The target was an HNH nuclease domain-containing protein from Staphylococcus, and the sequence used may represent a single domain of it.

Target sequence: MIDDINYKDVNDRKRFYKKREWKDIKAIRREIDNGECQWCKANGKVVTSKDTRLIVHHKQELKDRPDLALDIDNLVTVCFACHENHHNRNIYKKKKENWNDEWW

The binder was a nanobody of 119 residues, starting from: EVQLLESGGGEVQPGGSLRLSCAASGFTISNYLMSWYRQAPGKQREWVSHILSNGFINYAESVKGRFTISRDNAKNTLYLQMSSLRAEDTAVYYCARFPKPSSGDKNVWGQGTLVTVKP

Modelled complex:
């Protein structure tokens, strides 16, 4: 972890992504992942930065596991679409449950 | 002139140990992410371990518990202590300096040192 970050504070977690330690480990994770979205690779597709924006995602979130913030095994390279679908699936699921309650 | 000079490679039996050294000149190793890579015959170069400028260390899964990266900032030297060596550890081992973020620079590589694990 980076010692001067308060991982329980949302604004201080934003500072983590600006730190040199993060920029270094992010670049290494992308290199290990061969510049390819790993979630697309699991589905038999090759997606690189030539196709779309790539993101290095924390498997365990910073707020929950700050001890894994710089752990290479807690990182995975994913494309923007895969990352958005992950978030949107969670948001959509919550909306769907409320829709069921509100519709006749 | 930035240079990385690896040494300590050689022939060893399975289960044996070796210590690799990487003497750095022209820069201060504690200011950079420093790494070990290896390349076996017919394979792509693969990442082995690194130490970040703040001292945080990571290992590839294949070497965890067997290899230890360290640095001596006073000697400006990076080390890789290898134990419980296996045939699959046979490779040319490279020391690398990772560029600072957004610098546009590339990795600086040493010439490598050969490690051979033979029965």

The site comprised target helix residues R20, E21, K23, D24, I25, I28, E31, I32, I72 and D73, with loop residues M1, D67, L70 and D71. Numbering runs sequentially along each chain, not by an antibody scheme. All structures and effects on binding came from a prediction model, so they are plausible estimates rather than measurements.

In the starting design, the first lead, all three CDRs met the target. So did the framework: Y37 hydrogen-bonded to target E31, W47 lay against target I32 and I72, and K64 formed a salt bridge with target D73.

## Round 1: N58D

The CDR2 substitution N58D was predicted to be severely damaging. N58 had hydrogen-bonded to the backbone of target L70 and I72 and rested against D71 and I72, whereas the variant could not be placed reliably. Aspartate has nearly the same shape, but its side chain cannot donate a hydrogen bond, and its charge may have been unwelcome beside target D71.

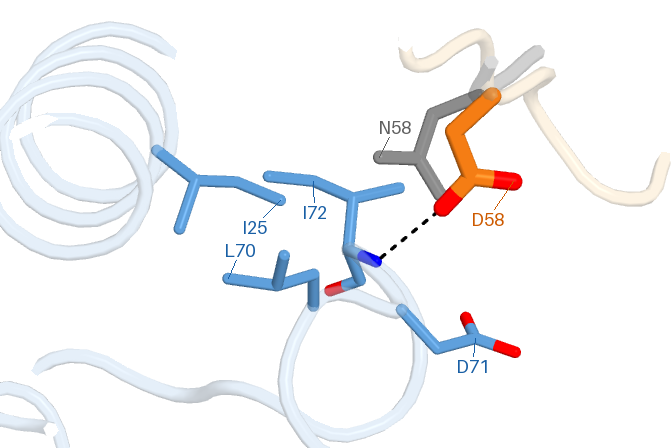
Binder N58D near target I25, L70, D71 and I72, with the old side chain gray, the new one orange and target residues blue. Here and below, any dashes link polar atoms that lie close in one sampled model; a bond that most other predictions lack is treated as absent in the text.

## Round 2: Y32F and N58G

With Y32F in CDR1 and N58G in CDR2, computed binding was about unchanged, and the start remained the current lead. Either ring at binder position 32 only grazed target R20. Glycine gave up the contacts of N58, and others shifted: binder H50, L52 and F98 gained target I72, I25 and E31 respectively, while L52 lost target E21 and F56 lost target D71. Binder K100 also ceased to sit near the like charge of target R20. These shifts may have offset the missing hydrogen bonds.

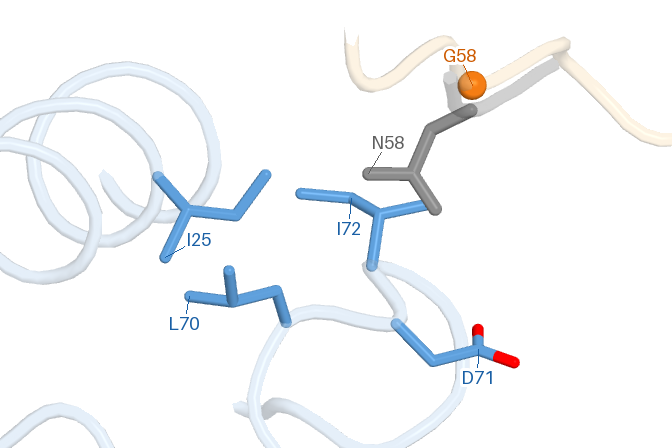
Binder N58G with target I25, L70, D71 and I72.

## Round 3: N31Q and P101E

Pairing N31Q in CDR1 with P101E in CDR3 ranked far worse. The backbone of N31 had hydrogen-bonded to target R20, and P101 had leaned on target R20 and K23. No dependable complex emerged, although glutamate might seem suited to those basic residues. Losing proline's rigidity could have mattered, but the substitutions were not separated.

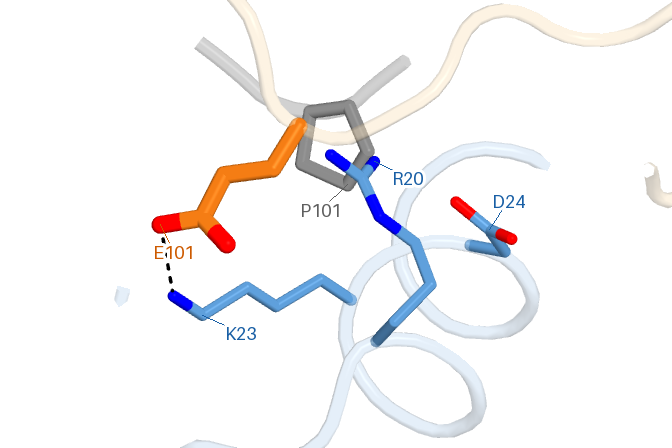
Binder P101E with target R20, K23 and D24.

## Round 4: N31Y and L33K

Computed binding fell sharply with the CDR1 substitutions N31Y and L33K. In the current lead, N31 bonded through its backbone to target R20, and L33 sat against target D24 and I28. The variant's position was uncertain. Burying a charged lysine against I28 may have been costly even with D24 nearby, though the tyrosine could also have been responsible.

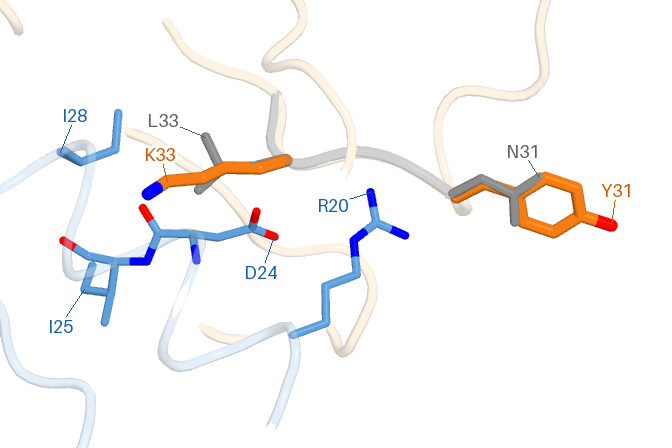
Binder L33K and N31Y overlaid on the earlier design's pose, with target R20, D24, I25 and I28.

## Round 5: F56L

F56L, in CDR2, was expected to hurt badly. The phenyl ring had lain against target loop residues L70 and D71, and with leucine the model found no convincing arrangement. Since leucine is also nonpolar, hydrophobicity alone seemed insufficient here.

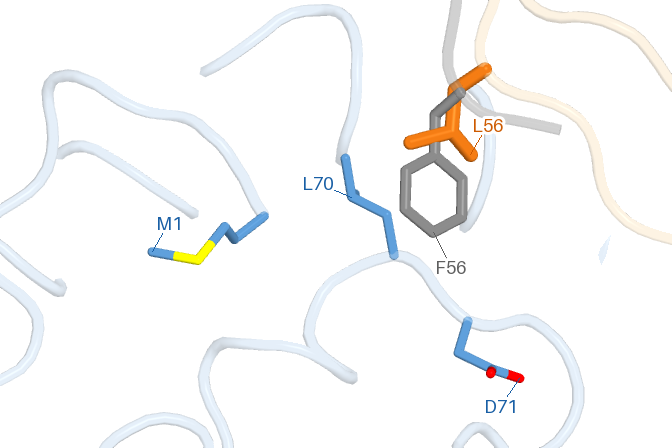
Binder F56L beside target M1, L70 and D71.

## Round 6: F56W

F56W ranked far below the current lead. Tryptophan kept an aromatic side chain where F56 had met target L70 and D71, yet gave no trustworthy placement. Its larger ring system may not have fitted against the loop.

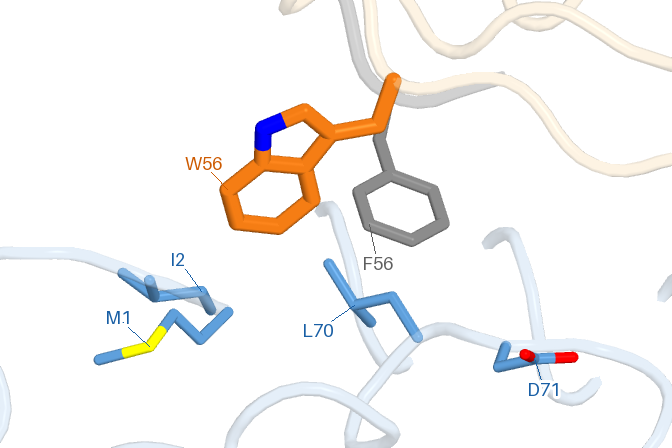
Binder F56W beside target M1, I2, L70 and D71.

## Round 7: F56G

F56G was predicted to be highly damaging. It removed the side chain that had covered target L70 and D71, and the binding mode became unclear. Lost packing was a likely cause, perhaps compounded by a more flexible CDR2.

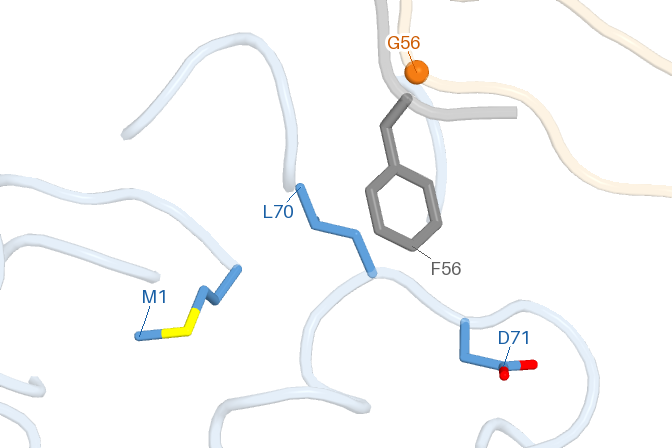
Binder F56G beside target M1, L70 and D71.

## Round 8: F98H

F98H, in CDR3, was predicted to be advantageous and was carried forward in the current lead. F98 had touched target A27 and I28, while histidine kept only I28. A smaller, more polar ring may have suited a surface flanked by the acidic target residues D24 and E31. No new bond appeared, however, so the contacts alone did not explain the gain.

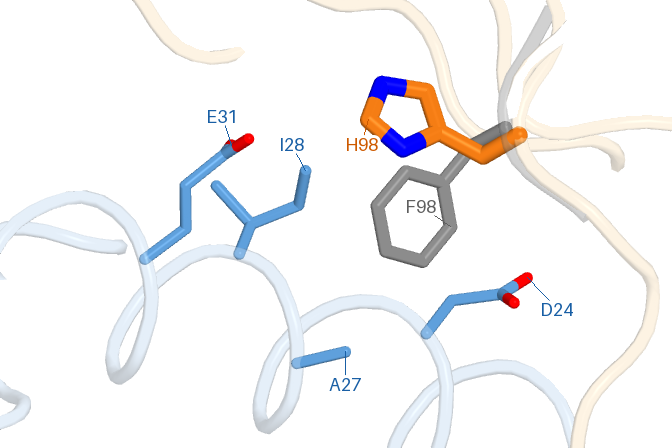
Binder F98H with target D24, A27, I28 and E31.

## Round 9: F56K

F56K sent computed binding far below that of the new lead. Lysine still reached target L70 and D71 and added a salt bridge to D71. An ion pair must pay for shedding water, and this one apparently could not replace the broad, rigid face of the phenyl ring.

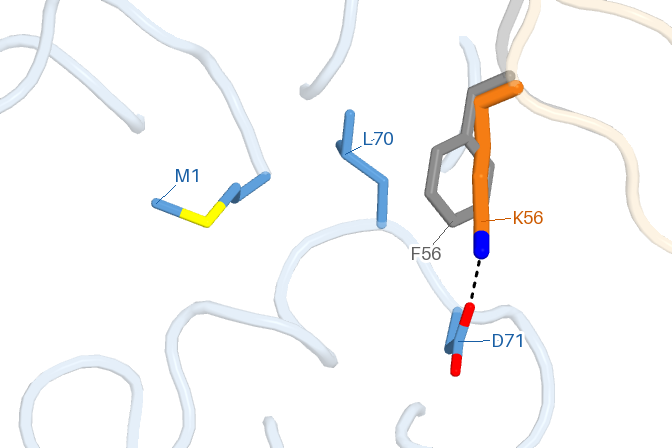
Binder F56K beside target M1, L70 and D71.

## Round 10: N58L

The N58L variant ranked much worse. Leucine is close to asparagine in size but lacks the amide that had bonded to the backbone of target L70 and I72, and the complex was not modelled with confidence. A nonpolar group may have covered those backbone atoms without satisfying them.

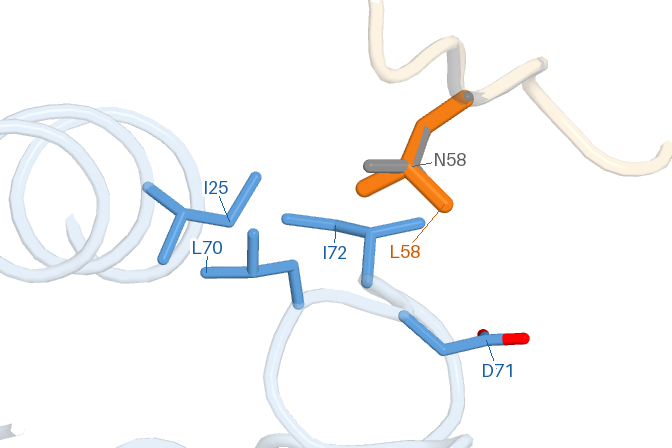
Binder N58L overlaid on the earlier design's pose, with target I25, L70, D71 and I72.

## Round 11: N31Y and P101T

Together, N31Y and P101T were expected to hurt greatly. Y31 lost the backbone hydrogen bond to target R20 and found no lasting replacement. T101 only brushed R20, where proline had rested on both R20 and K23, and binder N54 came away from target E21. The hold on this stretch of helix appeared to loosen, though neither substitution could be blamed alone.

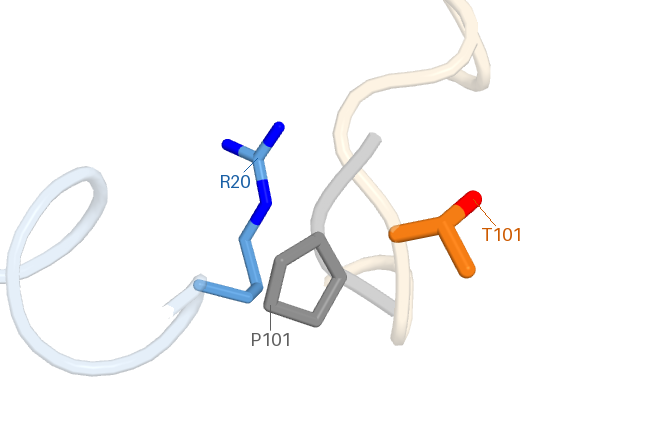
Binder P101T near target R20, with the old binder overlaid on the new pose.

## Round 12: N54S

Computed binding went down with N54S in CDR2. Asparagine had lain against target E21, which serine scarcely reached. The shorter side chain probably left a useful contact unfilled.

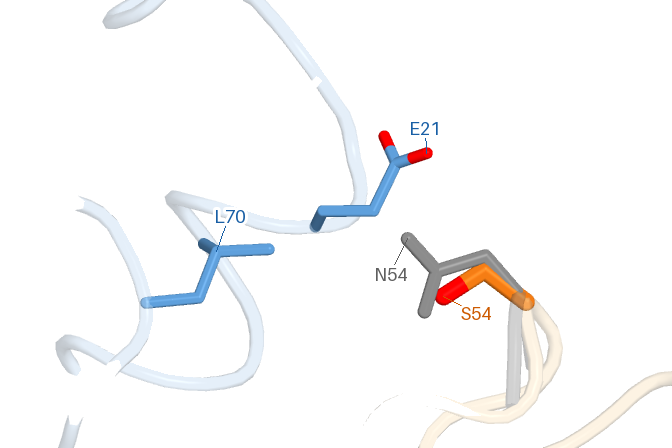
Binder N54S with target E21 and L70.

## Round 13: L52I and F56R

The CDR2 pair L52I and F56R was predicted to be strongly damaging. L52 had contacted target E21, and F56 target L70 and D71, but the variant had no well-defined position. Earlier rounds made loss of the phenyl ring a reasonable suspect, although isoleucine's branching near the backbone might have contributed.

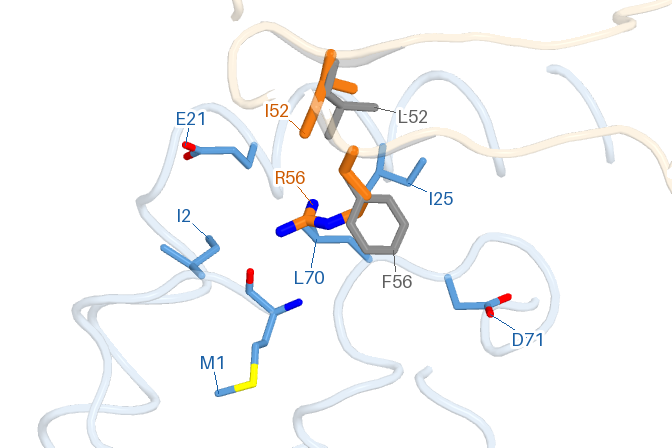
Binder F56R and L52I overlaid on the earlier design's pose, with target residues including E21, I25, L70 and D71.

## Round 14: L52H and N58Y

L52H with N58Y ranked far worse than the current lead. No reliable complex remained to show what became of the L52 contact with target E21, or of the N58 bonds to target L70 and I72. Tyrosine may have been too bulky so near the target backbone, but its effect was not isolated from the histidine's.

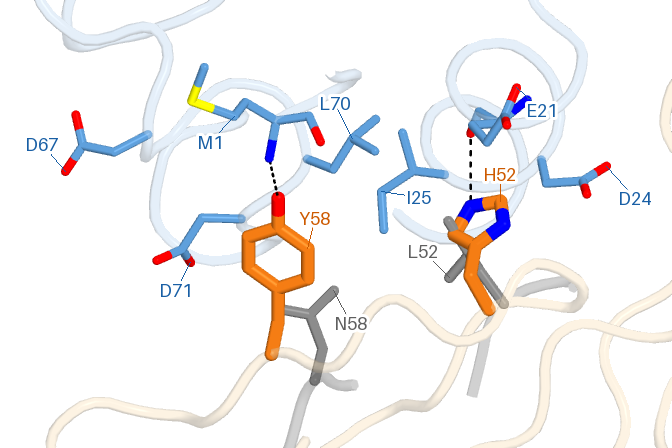
Binder N58Y and L52H with target residues including E21, D24, I25, L70 and D71.

## Round 15: N31E and S53Q

With N31E in CDR1 and S53Q in CDR2, computed binding went up, and both joined F98H in the current lead. Binder E31 kept the backbone hydrogen bond to target R20. Where S53 had hardly reached that arginine, Q53 lay against it and formed a hydrogen bond. Glutamine's length offered a plausible explanation, and a negative charge near R20 might also have helped, but neither substitution was tested alone.

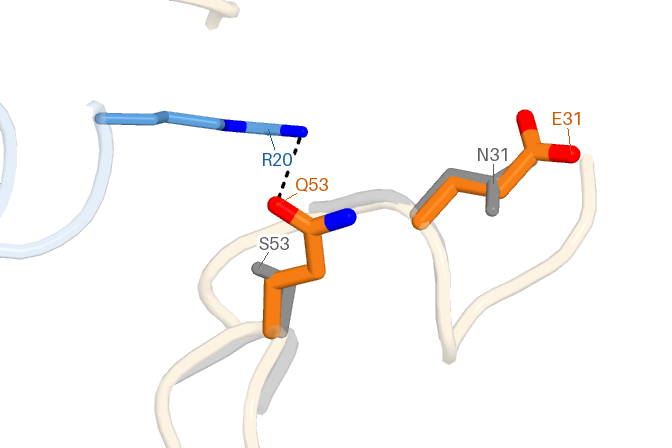
Binder S53Q and N31E with target R20.

## Round 16: Y59F

Y59F, in CDR2, was predicted to be tolerated, ranking about level with the current lead, and was not kept. Both rings made only glancing contact with target I72, suggesting that the hydroxyl did little at the interface.

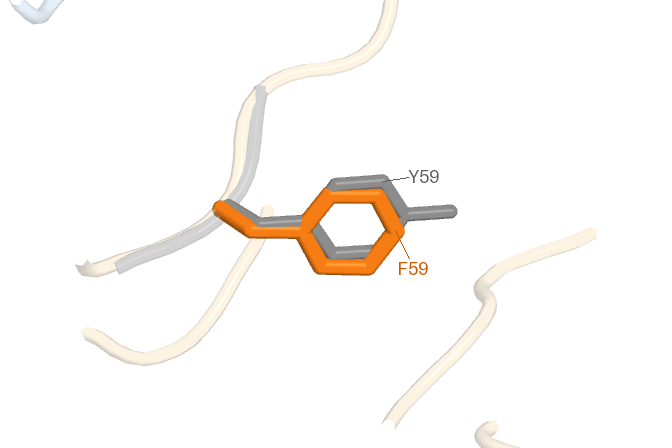
Binder Y59F, with no target residue near enough to be drawn.

## Round 17: N58H

Computed binding dropped steeply with N58H. Asparagine's bonds to the backbone of target L70 and I72 gave way to an uncertain placement of the whole binder. Histidine can form hydrogen bonds, but its ring may have been too large or wrongly angled. Across the variants, this position seemed to accept an empty space more readily than a mismatched side chain.

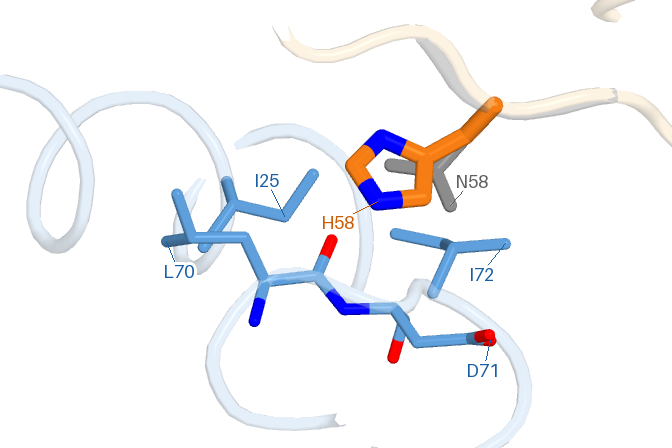
Binder N58H overlaid on the earlier design's pose, with target I25, L70, D71 and I72.

## Final design

The best design came from round 15 and carried N31E, S53Q and F98H. It ranked far better than the start, and its interface was predicted with confidence.

Final sequence: EVQLLESGGGEVQPGGSLRLSCAASGFTISEYLMSWYRQAPGKQREWVSHILQNGFINYAESVKGRFTISRDNAKNTLYLQMSSLRAEDTAVYYCARHPKPSSGDKNVWGQGTLVTVKP

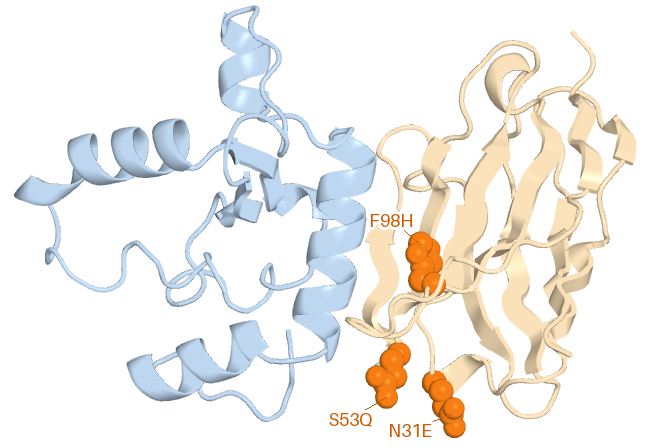
The whole final complex, with the target pale blue, the binder pale orange and side chains differing from the start as orange spheres.

## What the predictions favored

Against target L70, D71 and I72, the predictions favored a phenyl ring at binder position 56 and a small neutral amide at 58. Leucine, tryptophan, glycine and lysine at 56 each ranked far worse, as did aspartate, leucine and histidine at 58. Glycine at 58 was tolerated alongside Y32F, without any gain.

Around target R20, E21 and K23, the preferred binder combined E31 and a long polar Q53 with the original L52, N54 and P101. Shortening N54 to serine was expected to hurt, as were both pairs that replaced P101.

Target I28 and I32 were covered by a patch of binder L33, W47, H50 and H98, with histidine preferred over phenylalanine at 98. Framework Y37 and K64 kept their polar contacts with target E31 and D73, but like W47 and H50 they were never varied.

Overall, the predictions favored keeping the close fit of CDR2 while adding polar reach toward target R20. They argued against trading that fit for an apparently complementary charge, or putting bulky or acidic side chains against the backbone of target L70 and I72.